Our target was ThiS from Mogibacterium, a small sulfur-carrier protein of thiamine biosynthesis. The site lay across its β-strands, where a hydrophobic patch was bordered by charged residues, loops and a glycine-rich tail.

Here was the target sequence: MIRVNGREHEYIKDMTIEELIVALEYNPVRIAVEYMGRILPRSEYGRVVIADGDCIEIVCFMGGG

And here was the starting design, an 81-residue minibinder: SAAIRRGLQRQFRILKKFAGSVLENLASPNAGASIDHLEANVNLWAIEARRKSREDPALARTVERNIAELRRDVAELKRLQ

Predicted structure:
């Protein structure tokens, strides 16, 4: 299991942060990703492979109506 | 309300951490894109934070101070790159 925003999620071998963002239907330009306590640059989303037990925080910024 | 204040404080702290991460990685070839990404999120946050604090003058003053700080962070990052 992994943790996403404080909730348990299924661990999927070889899934990247980018694939998780897509699977959860986030807009990558409107979010900040904190991976294991550090802000992950968007350029790294496709490179970082999630390990079992990882903690991920995804914060979405909602602007204007 | 206390819930709105806590939520805005959490989001502000994340944006400060984001700015710090960009600063730590200014040598990266992706630094410019990271600055742009940070700036876009600061702009979105500013709109929402102002809206949520509109009827709470003390919170609105805090929000304006926080927006100004984040915009200074973005400007400094642009200067350094």
């Amino acid at each position: 299991m992994i943790r996403v925003n404080g909730r348990e999620h299924e661990y999927i071998k070889d899934m990247t942060i980018e694939e998780l963002i897509v699977a959860l239907e986030y807009n990558p330009v409107r979010i900040a990703v904190e991976y294991m306590g550090r802000i992950l640059p968007r350029s790294e989303y496709g490179r970082v492979v999630i390990a079992d037990g990882d903690c991920i925080e995804i914060v979405c910024f909602m602007g204007g109506g | 309300s206390a819930a709105i204040r806590r939520g805005l404080q959490r989001q502000f702290r994340i944006l400060k951490k984001f700015a710090g991460s960009v600063l730590e990685n200014l040598a990266s070839p992706n630094a410019g894109a990271s600055i742009d990404h940070l700036e876009a999120n600061v702009n979105l946050w500013a709109i929402e934070a102002r809206r949520k604090s509109r009827e709470d003058p003390a919170l609105a003053r805090t929000v304006e101070r926080n927006i100004a700080e984040l915009r200074r962070d973005v400007a400094e990052l642009k200067r350094l790159q």

Every structure and every change in binding I describe came from a model's predictions, and none was measured.

Two binder helices met the target. From the first, Arg10 and Lys17 formed salt bridges with target Glu57 and Glu34, while Gln11, Ile14, Leu15, Phe18 and Ser21 covered the patch around target Ala32, Ile39, Val59 and Phe61. From the second, His37 and Asn41 hydrogen-bonded to the target backbone, and Leu44 and Trp45 leaned on target Phe61. A script made each mutant from the best design so far, which I'll call the current lead.

## Position 17

With Lys17Val, the predicted affinity of the binder for the target fell sharply. The lysine had paired with target Glu34 and lain against Ile39, whereas the mutant could not be placed reliably. Valine is short and uncharged, so losing the salt bridge was a likely cause.

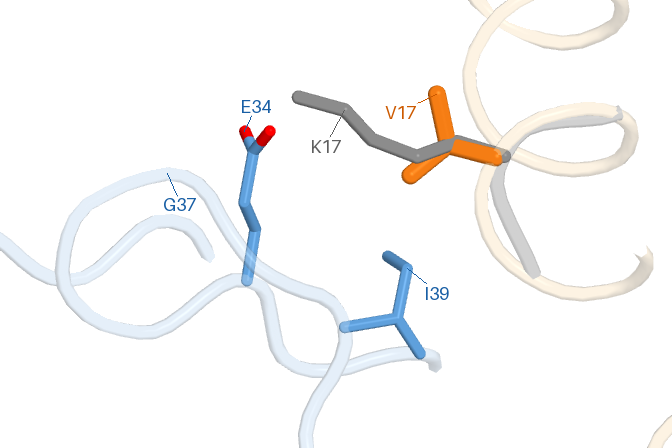
Lys17Val laid onto the earlier design's pose near target Glu34, Gly37 and Ile39, with the old side chain gray, the new one orange and target residues blue. In every panel, a dashed line is a polar contact in that particular model; the description keeps to bonds found in a majority of the models.

## Positions 37 and 48

Relative to the current lead, His37Val + Glu48Tyr was predicted to bind far worse. Binder His37 had hydrogen-bonded to the backbone of target Pro28 and Ile31, which a valine side chain cannot do, while binder Glu48 had only grazed target Met62. No convincing complex emerged, and either swap could have been responsible.

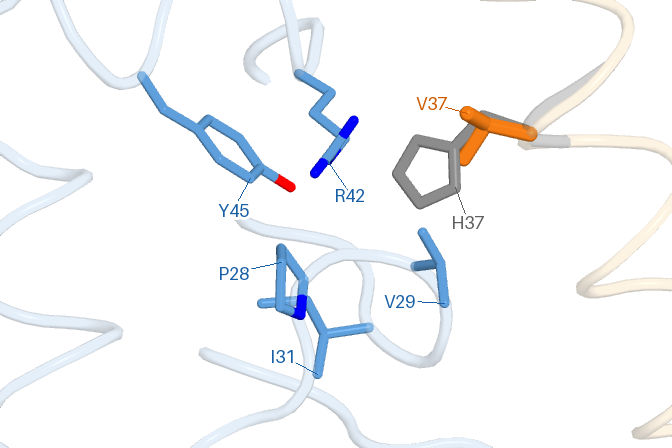
His37Val laid onto the earlier design's pose, near target Pro28, Val29 and Ile31.

## Position 14

The Ile14Tyr mutant was expected to show much weaker binding than the current lead. Isoleucine had rested on target Glu34 and Val59. The model offered no dependable arrangement with tyrosine, whose large ring was perhaps too bulky to fit between helix and strands.

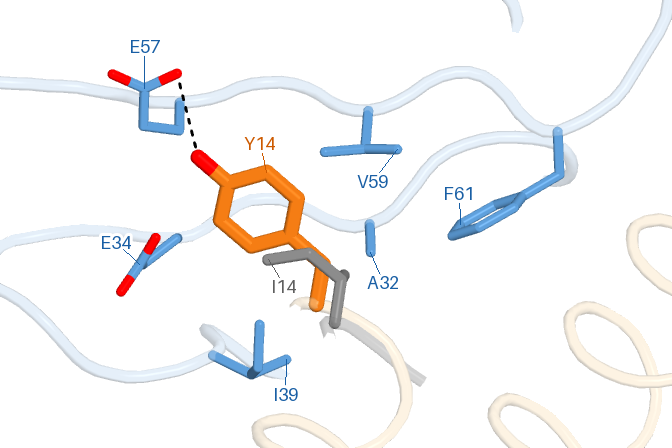
Ile14Tyr among target Ala32, Glu34, Ile39 and Val59.

## Positions 18 and 41

With Phe18Tyr + Asn41Ala, computed affinity dropped steeply, and the binder's position became uncertain. The first swap added a hydroxyl to a ring that had sat on hydrophobic target Ala32 and Ile39. The second removed an amide that had bonded to the backbone of target Ile31 and touched Phe61. Their effects could not be separated.

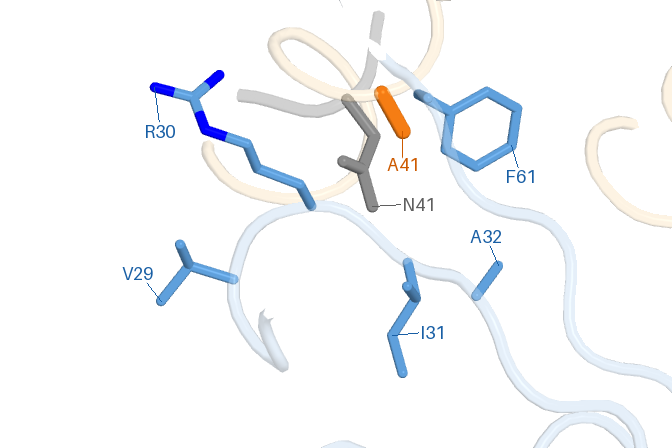
Asn41Ala near target Arg30, Ile31 and Phe61.

## Position 44

Relative to the current lead, Leu44Gly bound worse in the prediction. Leucine had nestled against target Arg30, Phe61 and Gly63, and without it no clear binding mode appeared. Glycine has no side chain and tends to loosen helices, and either property may have mattered.

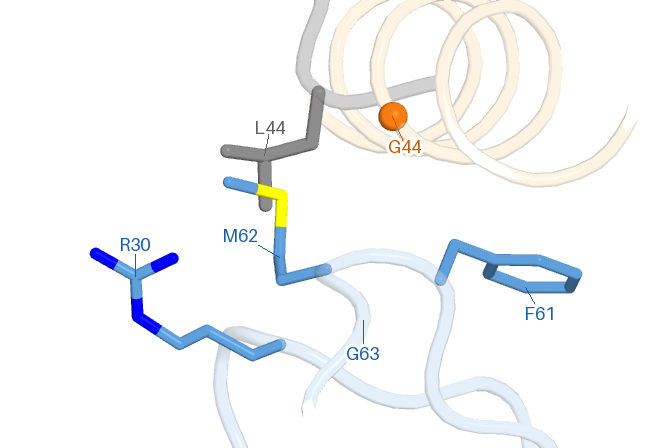
Leu44Gly facing target Arg30, Phe61, Met62 and Gly63.

## Positions 18 and 44

The Phe18Leu + Leu44Glu mutant was expected to bind far more weakly than the current lead. It gave up the aromatic ring over target Ala32 and Ile39, and put a charge where leucine had met target Phe61. Both swaps plausibly eroded hydrophobic packing, though there was no trustworthy structure to check.

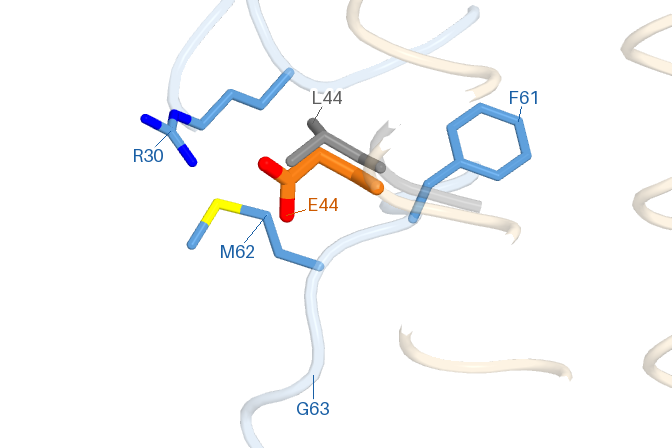
Leu44Glu beside target Arg30, Phe61, Met62 and Gly63.

## Positions 44 and 48

With Leu44Glu + Glu48Tyr, modelled affinity fell. You might imagine the new glutamate pairing with target Arg30, which the leucine had touched, but the complex was left unresolved. The loss was milder than when Leu44Glu came with Phe18Leu, hinting that binder Phe18 mattered more than Glu48.

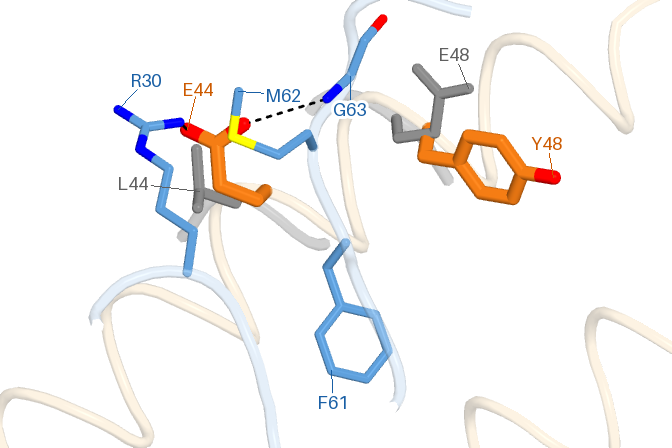
Leu44Glu + Glu48Tyr near target Arg30, Phe61, Met62 and Gly63.

## Position 55

Relative to the current lead, Glu55Gly was predicted to bind better, and it became the new lead. This position sat in a binder loop, and neither residue kept a steady contact with the target. Glycine may have eased the loop's geometry, but the contacts did not explain the gain.

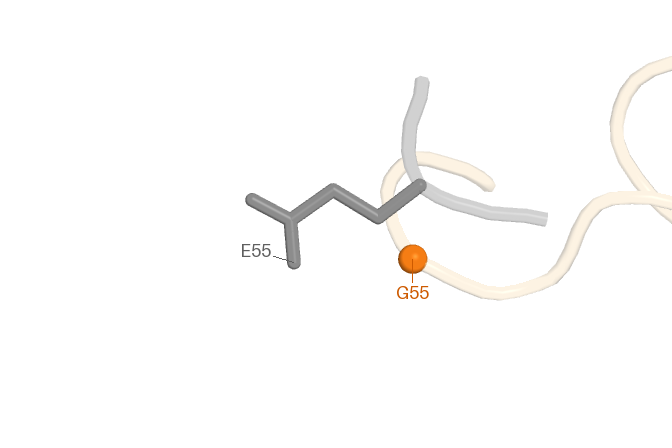
Glu55Gly, with no target residue close enough to be drawn.

## Positions 10 and 14

The Arg10Ala + Ile14Asn mutant was expected to show far weaker binding than the current lead, which now carried Gly55. One swap removed the charge that had paired with target Glu57, and the other put a polar amide where isoleucine had covered target Val59. Either might explain why the model could not settle on a placement.

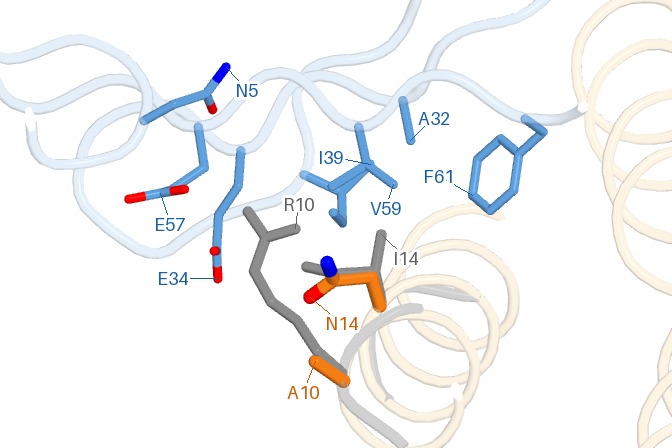
Arg10Ala + Ile14Asn laid onto the earlier design's pose, near target Asn5, Glu34, Glu57 and Val59.

## Position 34

With Ser34Val, predicted affinity fell a long way, and no reliable docking remained. This serine, on the binder's second helix, had merely brushed target Pro41. Branched valine might have crowded that spot or disturbed the helix, but so light a contact hardly explained so large a loss.

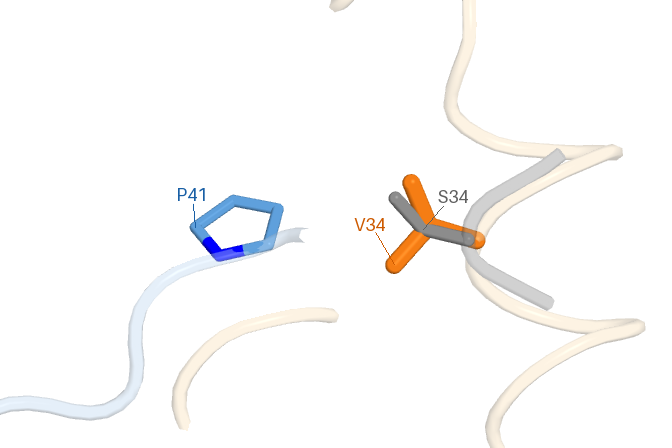
Ser34Val next to target Pro41.

## Back to position 14

Relative to the current lead, Ile14Leu was computed to bind far worse. Isoleucine had lain against target Val59, and its isomer yielded no well-defined complex. Notice that leucine is just as large and similarly hydrophobic, but branches one carbon farther out. That suggested shape mattered here.

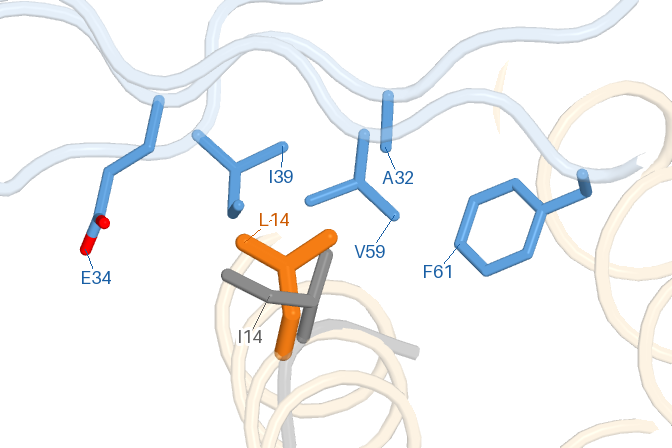
Ile14Leu among target Ala32, Ile39, Val59 and Phe61.

## Position 11

The Gln11Arg mutant was predicted to bind much more weakly than the current lead. In that lead, glutamine had only skimmed target Val59, Cys60 and Phe61. A longer, charged side chain may have been hard to accommodate beside this nonpolar stretch, although the mutant's geometry was too uncertain to tell.

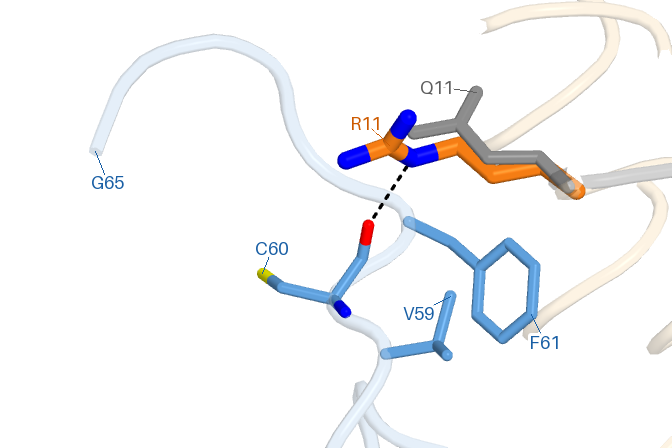
Gln11Arg beside target Val59, Cys60, Phe61 and Gly65.

## Position 10

With Arg10Thr, modelled affinity fell heavily, and the binder had no clear seat on the target. Threonine has neither the reach nor the charge to replace arginine's salt bridge with target Glu57. Because this swap came alone, it pointed to the arginine itself as important.

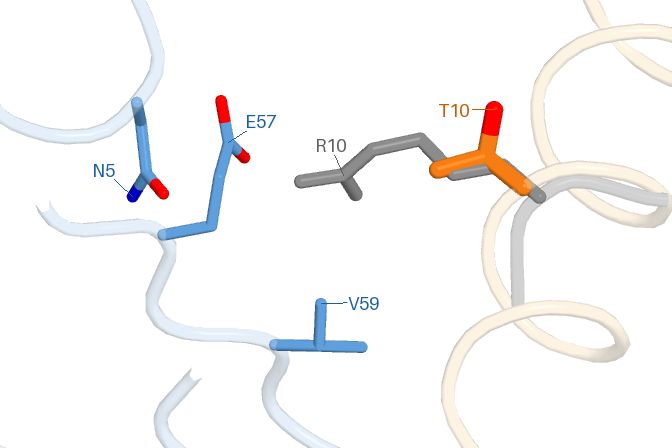
Arg10Thr near target Asn5, Glu57 and Val59.

## Back to position 44

Relative to the current lead, Leu44Ile was expected to bind worse. Isoleucine kept leucine's contacts with target Arg30 and Phe61 and added Met62, while binder Gln11 gained a hydrogen bond to the backbone of target Cys60. Those contacts did not account for the decline. Perhaps leucine simply suited this helical position better.

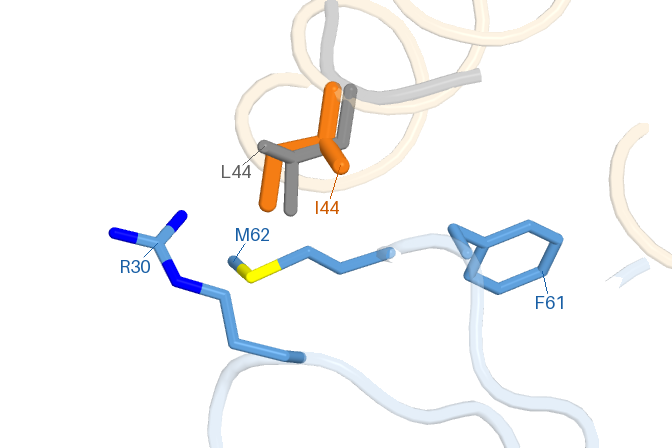
Leu44Ile facing target Arg30, Phe61 and Met62.

## Back to position 10

The Arg10Gly mutant showed far weaker computed binding than the current lead. Glycine left nothing to pair with target Glu57, and the model found no credible fit. Alanine, threonine and glycine had all accompanied large losses here, consistent with a need for that salt bridge.

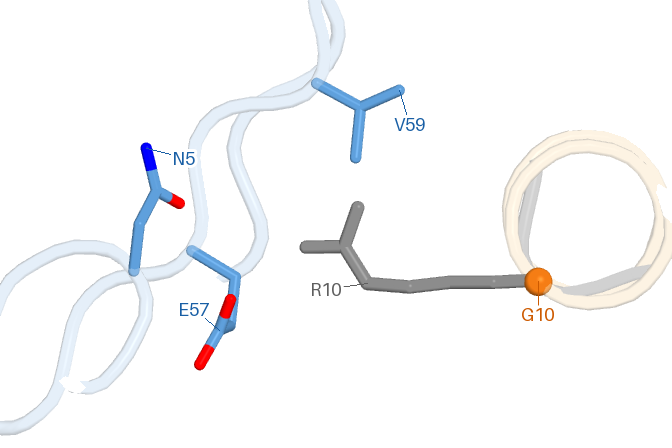
Arg10Gly near target Asn5, Glu57 and Val59.

## Position 41

With Asn41Asp, predicted affinity declined. Aspartate still touched target Phe61, but lost asparagine's contact with target Arg30 and its hydrogen bond to the Ile31 backbone. Binder His37 traded target Pro28 and Val29 for Arg42, and binder Glu48 gained a bond to the backbone of target Met62. A negative charge was probably costly in this rather nonpolar spot.

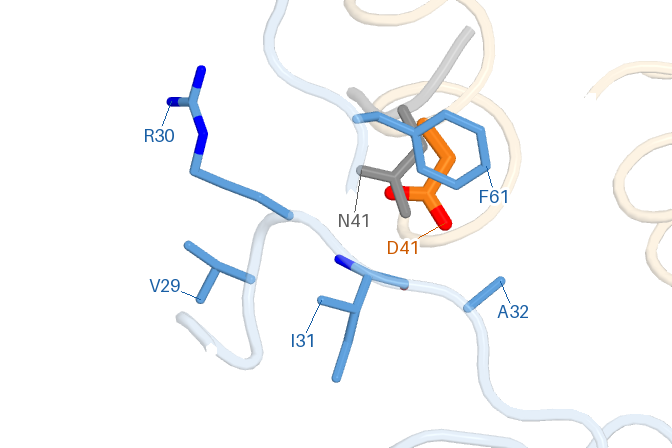
Asn41Asp among target Arg30, Ile31, Ala32 and Phe61.

## Position 45

Relative to the current lead, Trp45Phe was predicted to bind far better, and it joined Glu55Gly in the lead. Both rings rested on target Phe61, so the differences lay elsewhere. Binder Ile14 now reached target Ala32 and Ile39, and binder Gln11 hydrogen-bonded to the backbone of target Cys60. The smaller ring may have let the first helix settle more closely onto the strands.

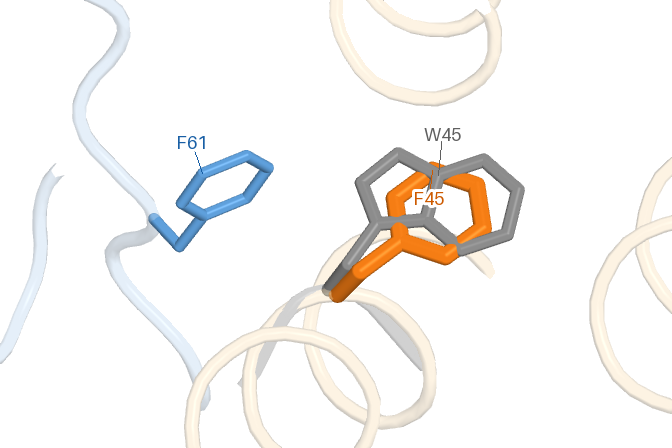
Trp45Phe beside target Phe61.

## Positions 2 and 41

The Ala2Arg + Asn41Leu mutant was expected to show stronger binding than the current lead, and both swaps were kept. Binder position 2 made no lasting target contact before or after. Leucine gave up the backbone hydrogen bond but fitted against target Ile31 and Ala32 as well as Arg30 and Phe61.

Elsewhere, binder Arg10 reached target Val59, binder His37 exchanged target Val29 for Arg42, and binder Ile14 left target Glu34. Hydrophobic filling by leucine was a plausible explanation, but neither swap was tested alone.

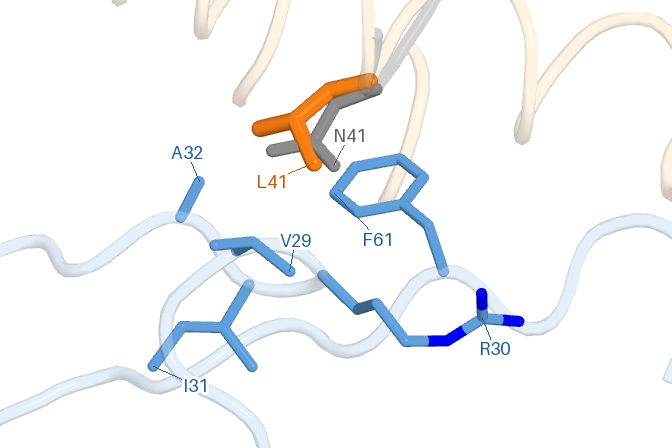
Asn41Leu among target Arg30, Ile31, Ala32 and Phe61.

## Positions 14 and 37

With Ile14Val + His37Asp, predicted affinity stayed about where it was, and the current lead was retained. Valine, branched like isoleucine, kept target Ala32, Val59 and Phe61 while trading Ile39 for Glu34. Aspartate lost histidine's bond to the backbone of target Ile31 but formed a salt bridge with Arg42. Binder Lys17 and Asn30 lost their packing against target Glu34 and Ser43, respectively. Gains and losses may have cancelled.

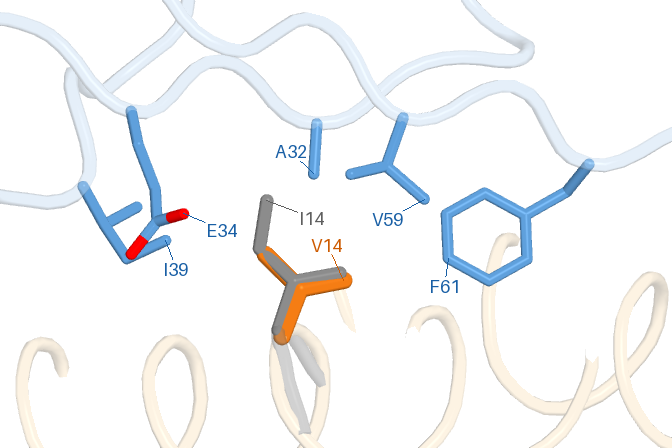
Ile14Val among target Ala32, Glu34, Val59 and Phe61.

## What this target wants

The best design overall carried Ala2Arg + Asn41Leu + Trp45Phe + Glu55Gly. It was predicted to bind far better than the starting design, with a confidently modelled interface.

Here was its sequence: SRAIRRGLQRQFRILKKFAGSVLENLASPNAGASIDHLEALVNLFAIEARRKSRGDPALARTVERNIAELRRDVAELKRLQ

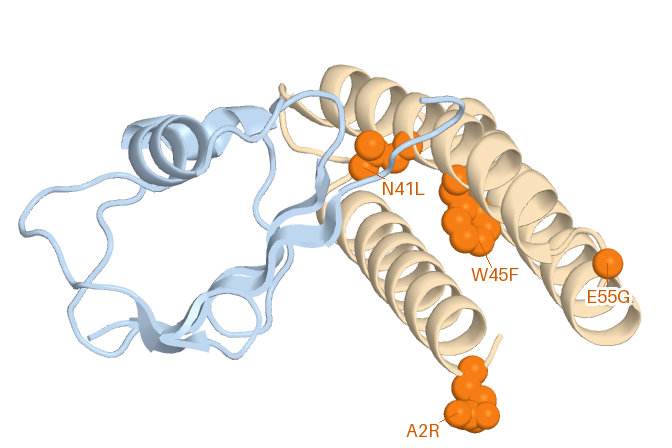
The whole final complex, with the target pale blue, the binder pale orange and side chains that differ from the start as orange spheres.

So what did the predictions favor? On the binder's first helix, they favored long, positive side chains at 10 and 17, facing target Glu57 and Glu34. Between them, position 14 preferred a compact hydrophobic residue branched at the β-carbon: isoleucine, or valine in the one pairing tried. Binder Phe18 covered target Ala32 and Ile39 and seemed worth keeping, though it was never changed alone.

On the second helix, they favored hydrophobic packing around target Phe61, from leucines at 41 and 44 and phenylalanine in preference to tryptophan at 45. Binder position 37 appeared to suit a polar residue able to engage the target's backbone or its Arg42. Away from the interface, glycine at 55 helped for reasons that remained unclear.

As for what to avoid in the binder, the predictions argued against removing either first-helix salt bridge, introducing arginine at 11 or aspartate at 41, and placing tyrosine at 14, valine at 34 or glycine at 44. Even exchanging leucine and isoleucine lowered predicted binding at both 14 and 44, so this surface seemed to want hydrophobic side chains of a particular shape.